User: The target is a LytTR family DNA-binding domain-containing protein from Pygmaiobacter massiliensis.

Target sequence: MGKQPIPVSHILYIESDKRLAVFHLIKEERERFSYYEKLSVLTAQLEPFGFLRIQKSFLVNMEHIVSLTPESVILSNSTALPISRQNSKMVLKIYATWKRAHKFT

Starting nanobody, numbered sequentially: EVQLQASGGGLVQAGGSLRLSCAASGRTFSIKAMAWFRQAPGKEREFVTAITLNPPIASYTDSVKGRFTISRDNAKNTVYLEMNSLKPEDTAVYYCATGDPNKGKSVTYASNLDYWGQGTQVTVSS

Predicted structure:
């Protein structure tokens, strides 16, 4: 890990790949980095900072959501990620509440 | 038992810069996140920014994004808040605090933070 922390606004989403947590970035020299960690641990750490677990493999930064349907989320870089059927209603409700409290541009 | 010492406040003209420091001592290995809050006269204490330890992630309230930068020197157990492009509405007493975000408690709420430093006054004149 480098000396400088990564600003939350520079993280698009985090995915689980085998035993690695893979951070997908913007405005950084690298597009991603990874290290050994469970996504469940990162979910607990990052939900207070506006991250939303949309399914077991994806933890998404709500700041970067530009479109949300029951089936998928579209991020500011046009990435599309699936939402679990089981959690679709909960994800939509959480995002709607967050969106009302925080304005997007 | 953690002790926090905030410093670096002062009087500055609008558009100017200040750098705040928060030095931690005591049982510092137990610190999982460090946060800055501010309180203007007659207002409630509000969240400004926080940094987590692992991974090191920085979060900012909307009004300071792009102007303030939180950083950390692990060797000195010190967190810095570099404030640029200061505005009169940034005038407040700034407090640093610690907590454990992994206990399911948001560090954006002051009531969830376990240890607090003394405040340092920042005054931005127009």

All structures and binding effects here are computed predictions, not experimental measurements.

What happens with the binder mutations A58T in CDR2 and S106A in CDR3?

Reply: Predicted affinity decreases sharply. In the baseline, Ala58 lies against target Pro5 and forms backbone hydrogen bonds with target Ile6 and Val8, while Ser106 only grazes target Pro48. The variant has no reliable placement. Branched threonine may disturb the backbone pairing, though neither mutation is isolated.

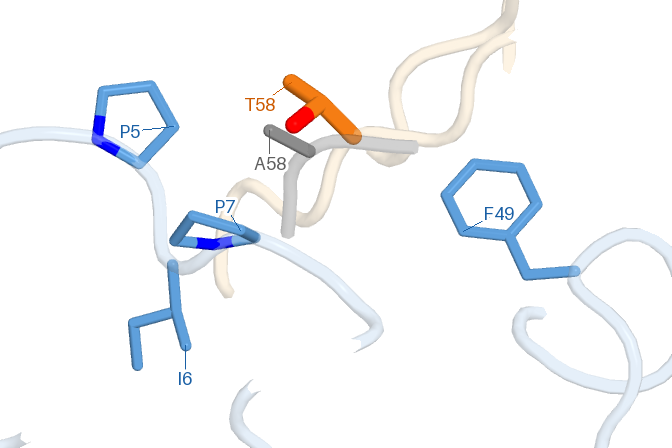
A58T near target Pro5, Ile6, Pro7 and Phe49, with the old side chain gray, the new one orange and target residues blue. Throughout, dashed lines are the polar contacts of just the one model drawn; only those that persist from model to model count as bonds in the text.

User: And A58G with N102D in CDR3?

Reply: This pair is predicted to diminish binding, again leaving the pose uncertain. Flexible glycine could loosen the pairing at 58, while aspartate puts a charge where Asn102 brushes the hydrophobic target Val41.

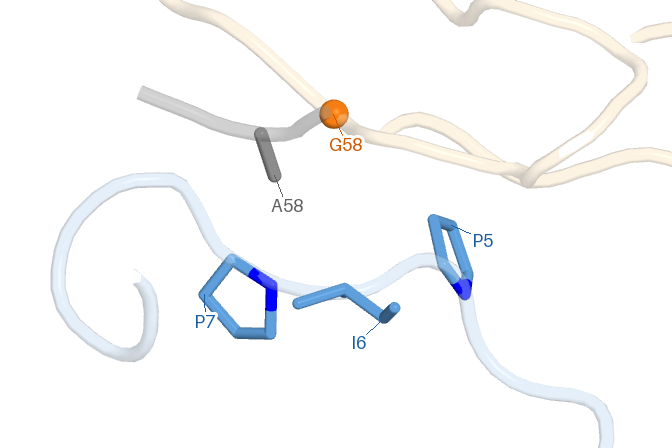
A58G beside target Pro5, Ile6 and Pro7.

User: What about I51E and I57H in CDR2, plus T108H in CDR3?

Reply: Predicted affinity decreases steeply, and no dependable pose emerges. Baseline Ile51 rests on target Pro5, and Ile57 on target Val8, Ile11 and Leu46. Charged or polar replacements probably suit these oily surfaces poorly. Thr108 has only a glancing contact to lose.

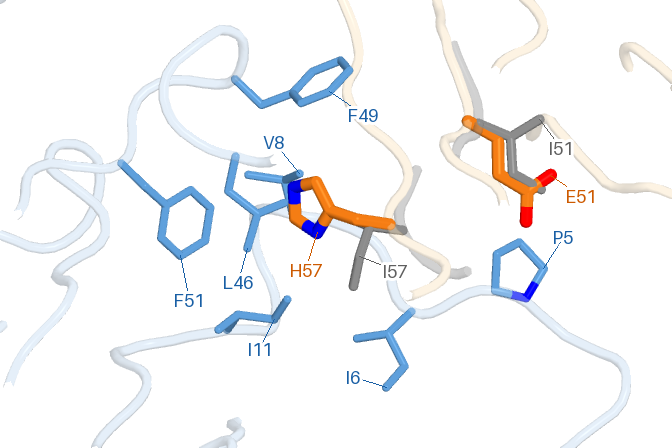
I57H and I51E overlaid on the baseline pose, near target Pro5, Val8, Ile11 and Leu46.

User: Next, T52K in CDR2 with S106T?

Reply: They are predicted to diminish binding greatly. Thr52 sits against target Phe49, where a long, charged lysine may not fit. With no trustworthy pose, S106T could be responsible too.

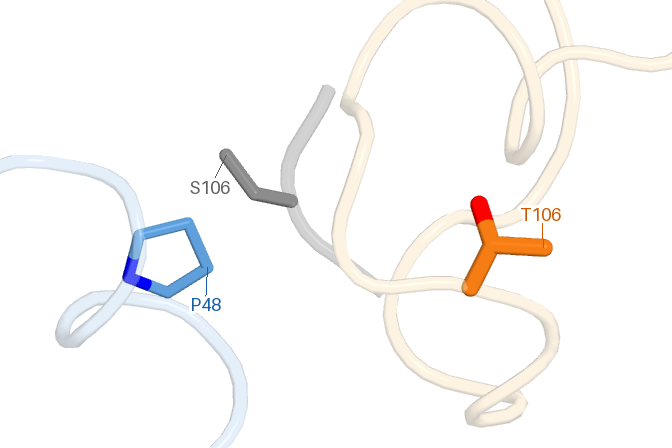
S106T overlaid on the baseline pose, by target Pro48.

User: How do N54Y and P55V in CDR2 fare?

Reply: Predicted affinity decreases. Baseline Pro55 meets the rings of target Phe23 and Tyr35, and Asn54 skims target Tyr35 and Gln45. A bulky tyrosine might crowd this spot, but the variant's placement is too uncertain to tell.

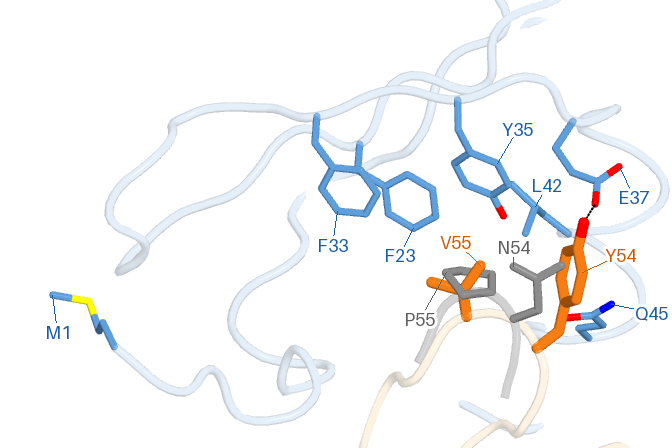
P55V and N54Y near target Phe23, Tyr35 and Gln45.

User: And N102L with S106T?

Reply: The step is predicted to diminish binding severely, with no settled pose. Both original residues hardly reach the target, so their contacts don't explain this.

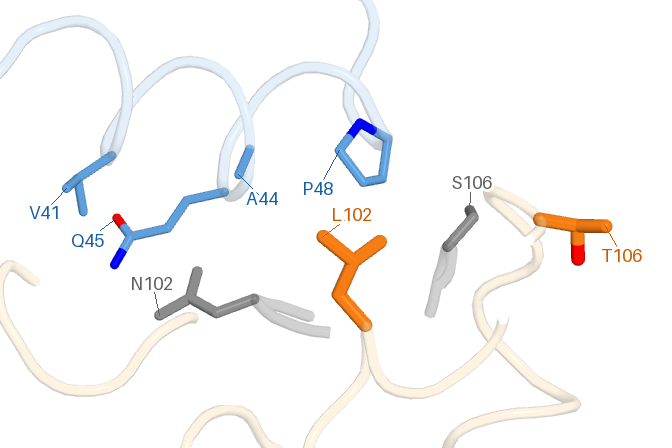
N102L and S106T overlaid on the baseline pose, near target Val41 and Pro48.

User: What if two prolines change, with P56I and P101L?

Reply: Predicted affinity is about the same, so the baseline stays. Ile56 loses target Met1 but keeps target Pro5 and the backbone hydrogen bond to target Ile6, which needs no particular side chain. The pose shifts: Leu101 settles on target Pro48, and binder Val107 gains a backbone bond to it.

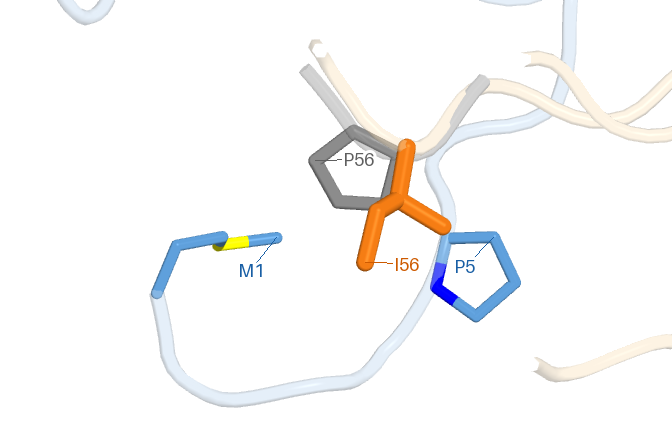
P56I beside target Met1 and Pro5.

User: What about N54S, P55I and P56L?

Reply: Again predicted affinity hardly moves, and the mutations are not kept. Ser54 has no lasting contact, Ile55 adds target Phe33 to Phe23 and Tyr35, and Leu56 trades target Met1 for Lys3 while keeping its backbone bond. Neither proline appears essential.

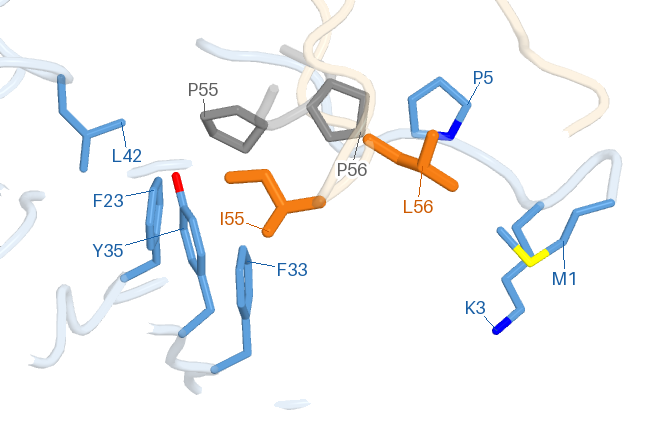
P56L and P55I near target Lys3, Pro5, Phe23, Phe33 and Tyr35.

User: And P55I with I51M and I57T?

Reply: Predicted affinity decreases sharply, without a credible pose. P55I was tolerated in the previous combination, so suspicion falls on the other two. Threonine would bring a hydroxyl into Ile57's hydrophobic patch, and methionine could alter the fit against target Pro5.

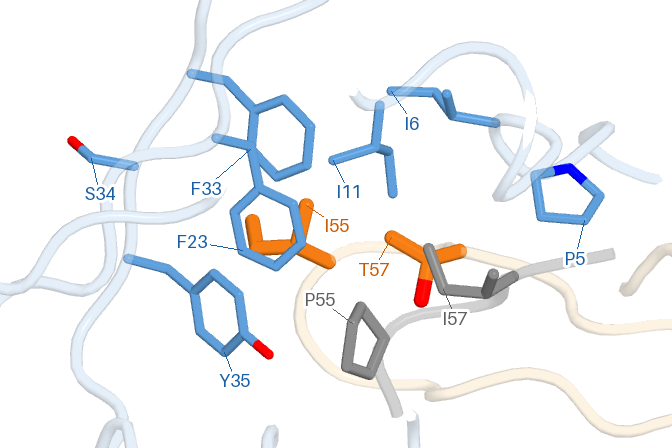
I57T and P55I near target Ile11, Phe23 and Tyr35.

User: What does P55L do alongside G104K and T108R in CDR3?

Reply: The trio is predicted to boost binding greatly and becomes the baseline. Leu55 keeps target Phe23 and Tyr35 and adds Met1. Where Gly104 had no stable contact, lysine forms a salt bridge with target Glu47, while Arg108 just grazes target His102. Binder Ala33 now meets target Phe49, and binder Val107 makes a backbone bond to target Pro48, though Ala58 leaves target Pro5. Both hydrophobic packing and charge pairing plausibly contribute.

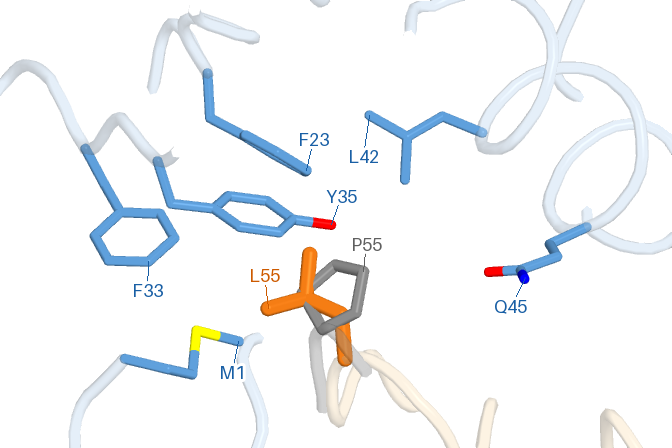
P55L beside target Met1, Phe23 and Tyr35.

User: From there, L55F, I57K and A58P?

Reply: Predicted affinity decreases drastically, and the pose becomes unreliable. Proline lacks the amide hydrogen that Ala58 can donate in backbone pairing. Lysine would bring charge among target Val8, Ile11, Phe23 and Leu46, and phenylalanine adds bulk at 55. Any of these could matter.

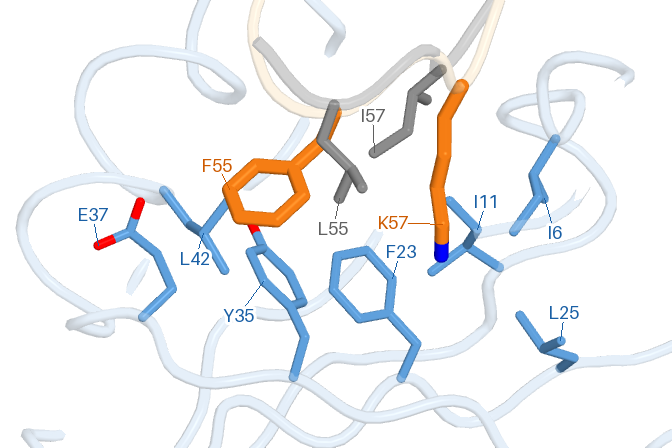
I57K and L55F overlaid on the baseline pose, near target Ile11, Phe23 and Tyr35.

User: How about N54K, I57P and V107I?

Reply: These are predicted to diminish binding heavily, with no convincing placement. Proline at 57 may distort the stretch that pairs with the target's backbone. A larger residue at 107 could also upset Val107's fit against target Pro48 and Phe49. Asn54 only skims target Gln45.

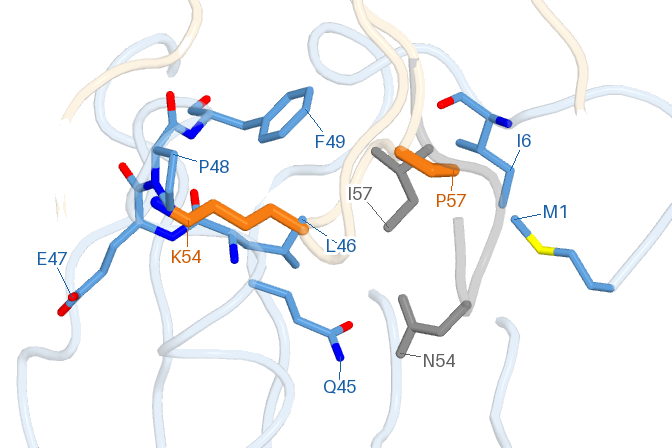
I57P and N54K overlaid on the baseline pose, near target Ile6, Gln45 and Leu46.

User: And A33V in CDR1 with S59G in CDR2?

Reply: Predicted affinity decreases. Val33 still meets target Phe49, but glycine gives up most of Ser59's packing on target Val8 and Phe49, and binder Val107 loses its backbone bond. These losses seem to outweigh gains that include a salt bridge from binder Lys65 to target Glu63.

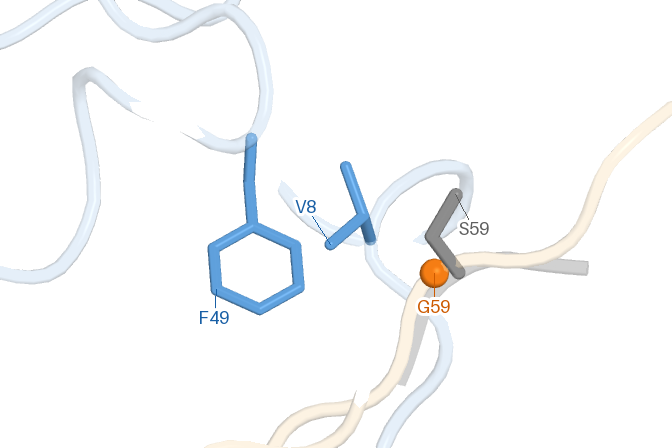
S59G beside target Val8 and Phe49.

User: What about I57W and S59M?

Reply: The pair is predicted to diminish binding strongly, and no firm pose results. Both side chains grow where the originals already press against the target, including its Val8, so crowding is a reasonable guess.

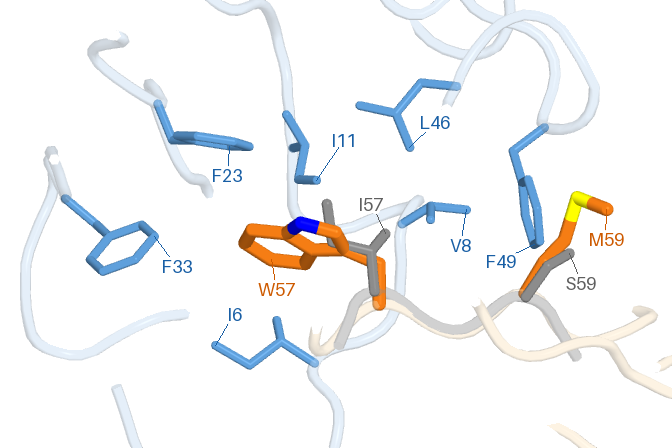
I57W and S59M near target Val8, Ile11, Leu46 and Phe49.

User: And N54L with I57Y?

Reply: Predicted affinity decreases just as markedly in kind, with a large loss and an uncertain pose. As with tryptophan, the hydrophobic patch around 57 may lack room for a ring, although N54L cannot be ruled out.

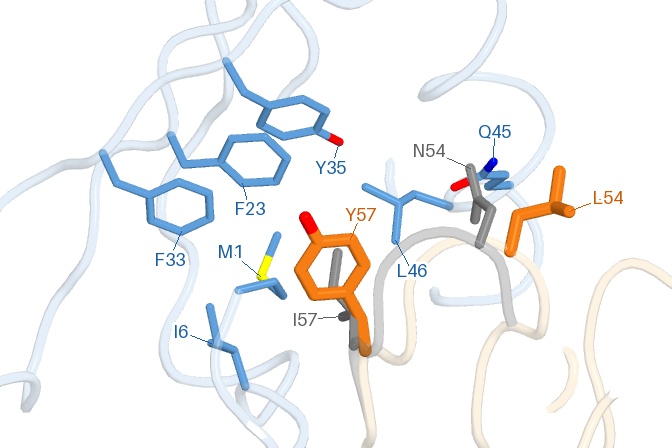
I57Y and N54L near target Phe23, Tyr35, Gln45 and Leu46.

User: What happens with T52V and, in CDR3, G99Q?

Reply: Predicted affinity increases, making this the baseline. Valine resembles threonine in shape but swaps its hydroxyl for a methyl, which probably suits the ring of target Phe49. Gln99 lightly touches target Pro48, where glycine had no consistent contact. Target Pro5 now meets binder Ala58 instead of Ile51 and Pro56. Neither mutation can take sole credit.

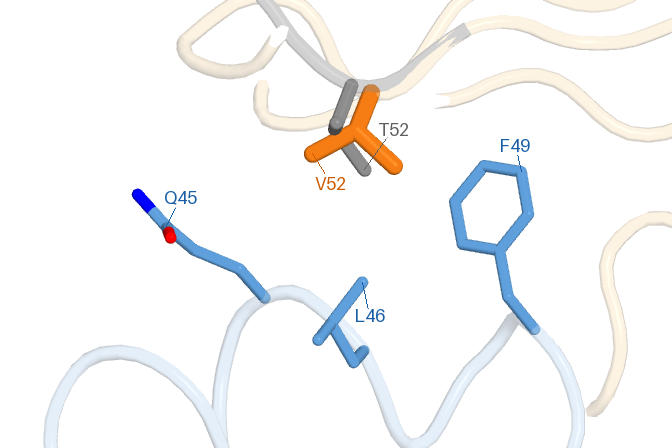
T52V near target Gln45, Leu46 and Phe49.

User: And S106M with Y109S in CDR3?

Reply: Predicted affinity is essentially unchanged, so the baseline stands. Met106 reaches target Phe49, Gly50, Trp98 and His102. Ser109, however, loses the tyrosine's packing on target His102 and its hydrogen bond to the backbone of target Ala101. The gain and loss may cancel.

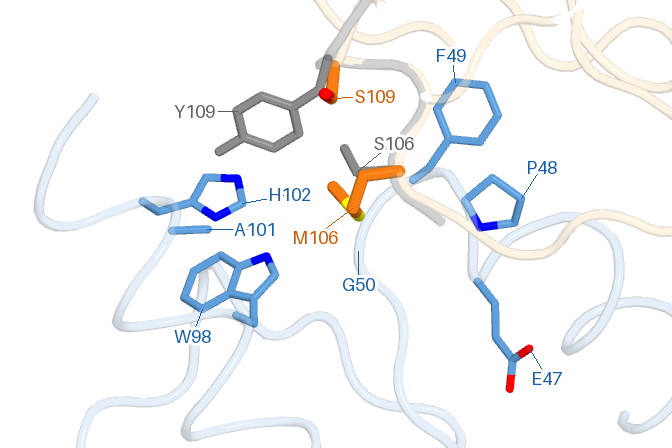
S106M and Y109S near target Phe49, Gly50, Trp98, Ala101 and His102.

User: What about A33S with I57V?

Reply: They are predicted to boost binding and are kept. Ser33 still lies against target Phe49. The shorter Val57 retains target Ile11 but releases Phe23 and Leu46, and binder Leu55 picks up target Leu46. A smaller, still hydrophobic residue may let the loop settle better, though serine's share is unknown.

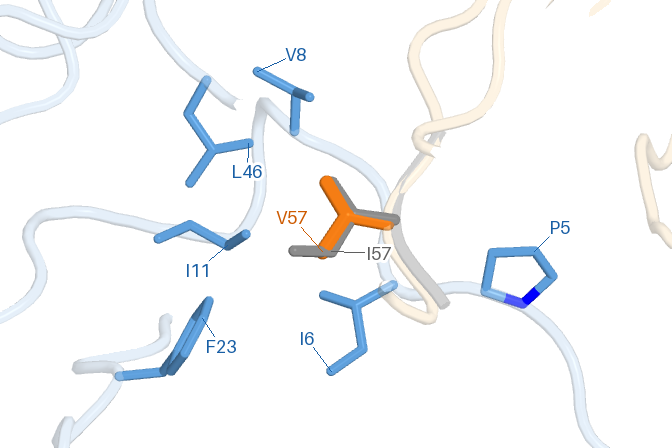
I57V near target Ile11, Phe23 and Leu46.

User: Which design is best overall, and what does this target want?

Reply: The best carries A33S, T52V, P55L, I57V, G99Q, G104K and T108R, with a confidently modelled interface and far higher predicted affinity than the start.

Final sequence: EVQLQASGGGLVQAGGSLRLSCAASGRTFSIKSMAWFRQAPGKEREFVTAIVLNLPVASYTDSVKGRFTISRDNAKNTVYLEMNSLKPEDTAVYYCATQDPNKKKSVRYASNLDYWGQGTQVTVSS

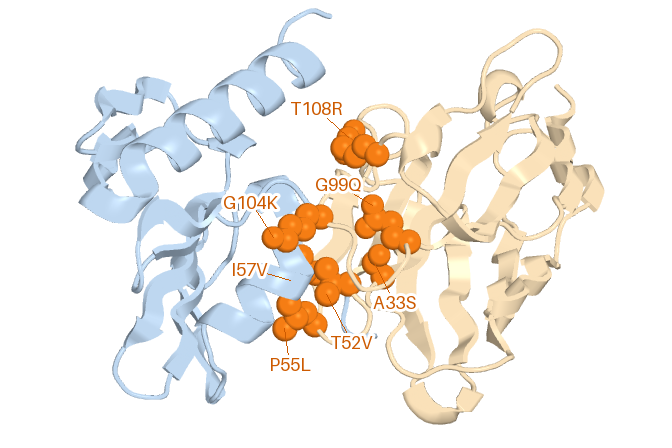
The final complex, with the target pale blue, the binder pale orange and side chains that differ from the start as orange spheres.

The predictions favor a CDR2 whose Pro56 and Ala58 pair with the target's backbone at Ile6 and Val8. Alanine suits 58, while 56 tolerates other hydrophobic residues. Nearby, they favor aliphatic side chains: leucine at 55 against target Tyr35, Leu42 and Leu46, and valine at 57 against target Ile11.

Target Phe49 is best surrounded by compact binder residues: Ser33, Ala50, Val52, Ser59 and Val107. At the edges, hydrogen bonds tie binder Lys32, Val107 and Tyr109 to the backbone of target Ala44, Pro48 and Ala101, respectively. Binder Lys104 arrives with a large predicted gain, but its salt bridge is not among the final contacts.

With the caution that every mutation came in combination, the predictions argue against polar, charged or aromatic residues or proline at 57, replacing Ala58, lysine at 52, and glycine or methionine at 59.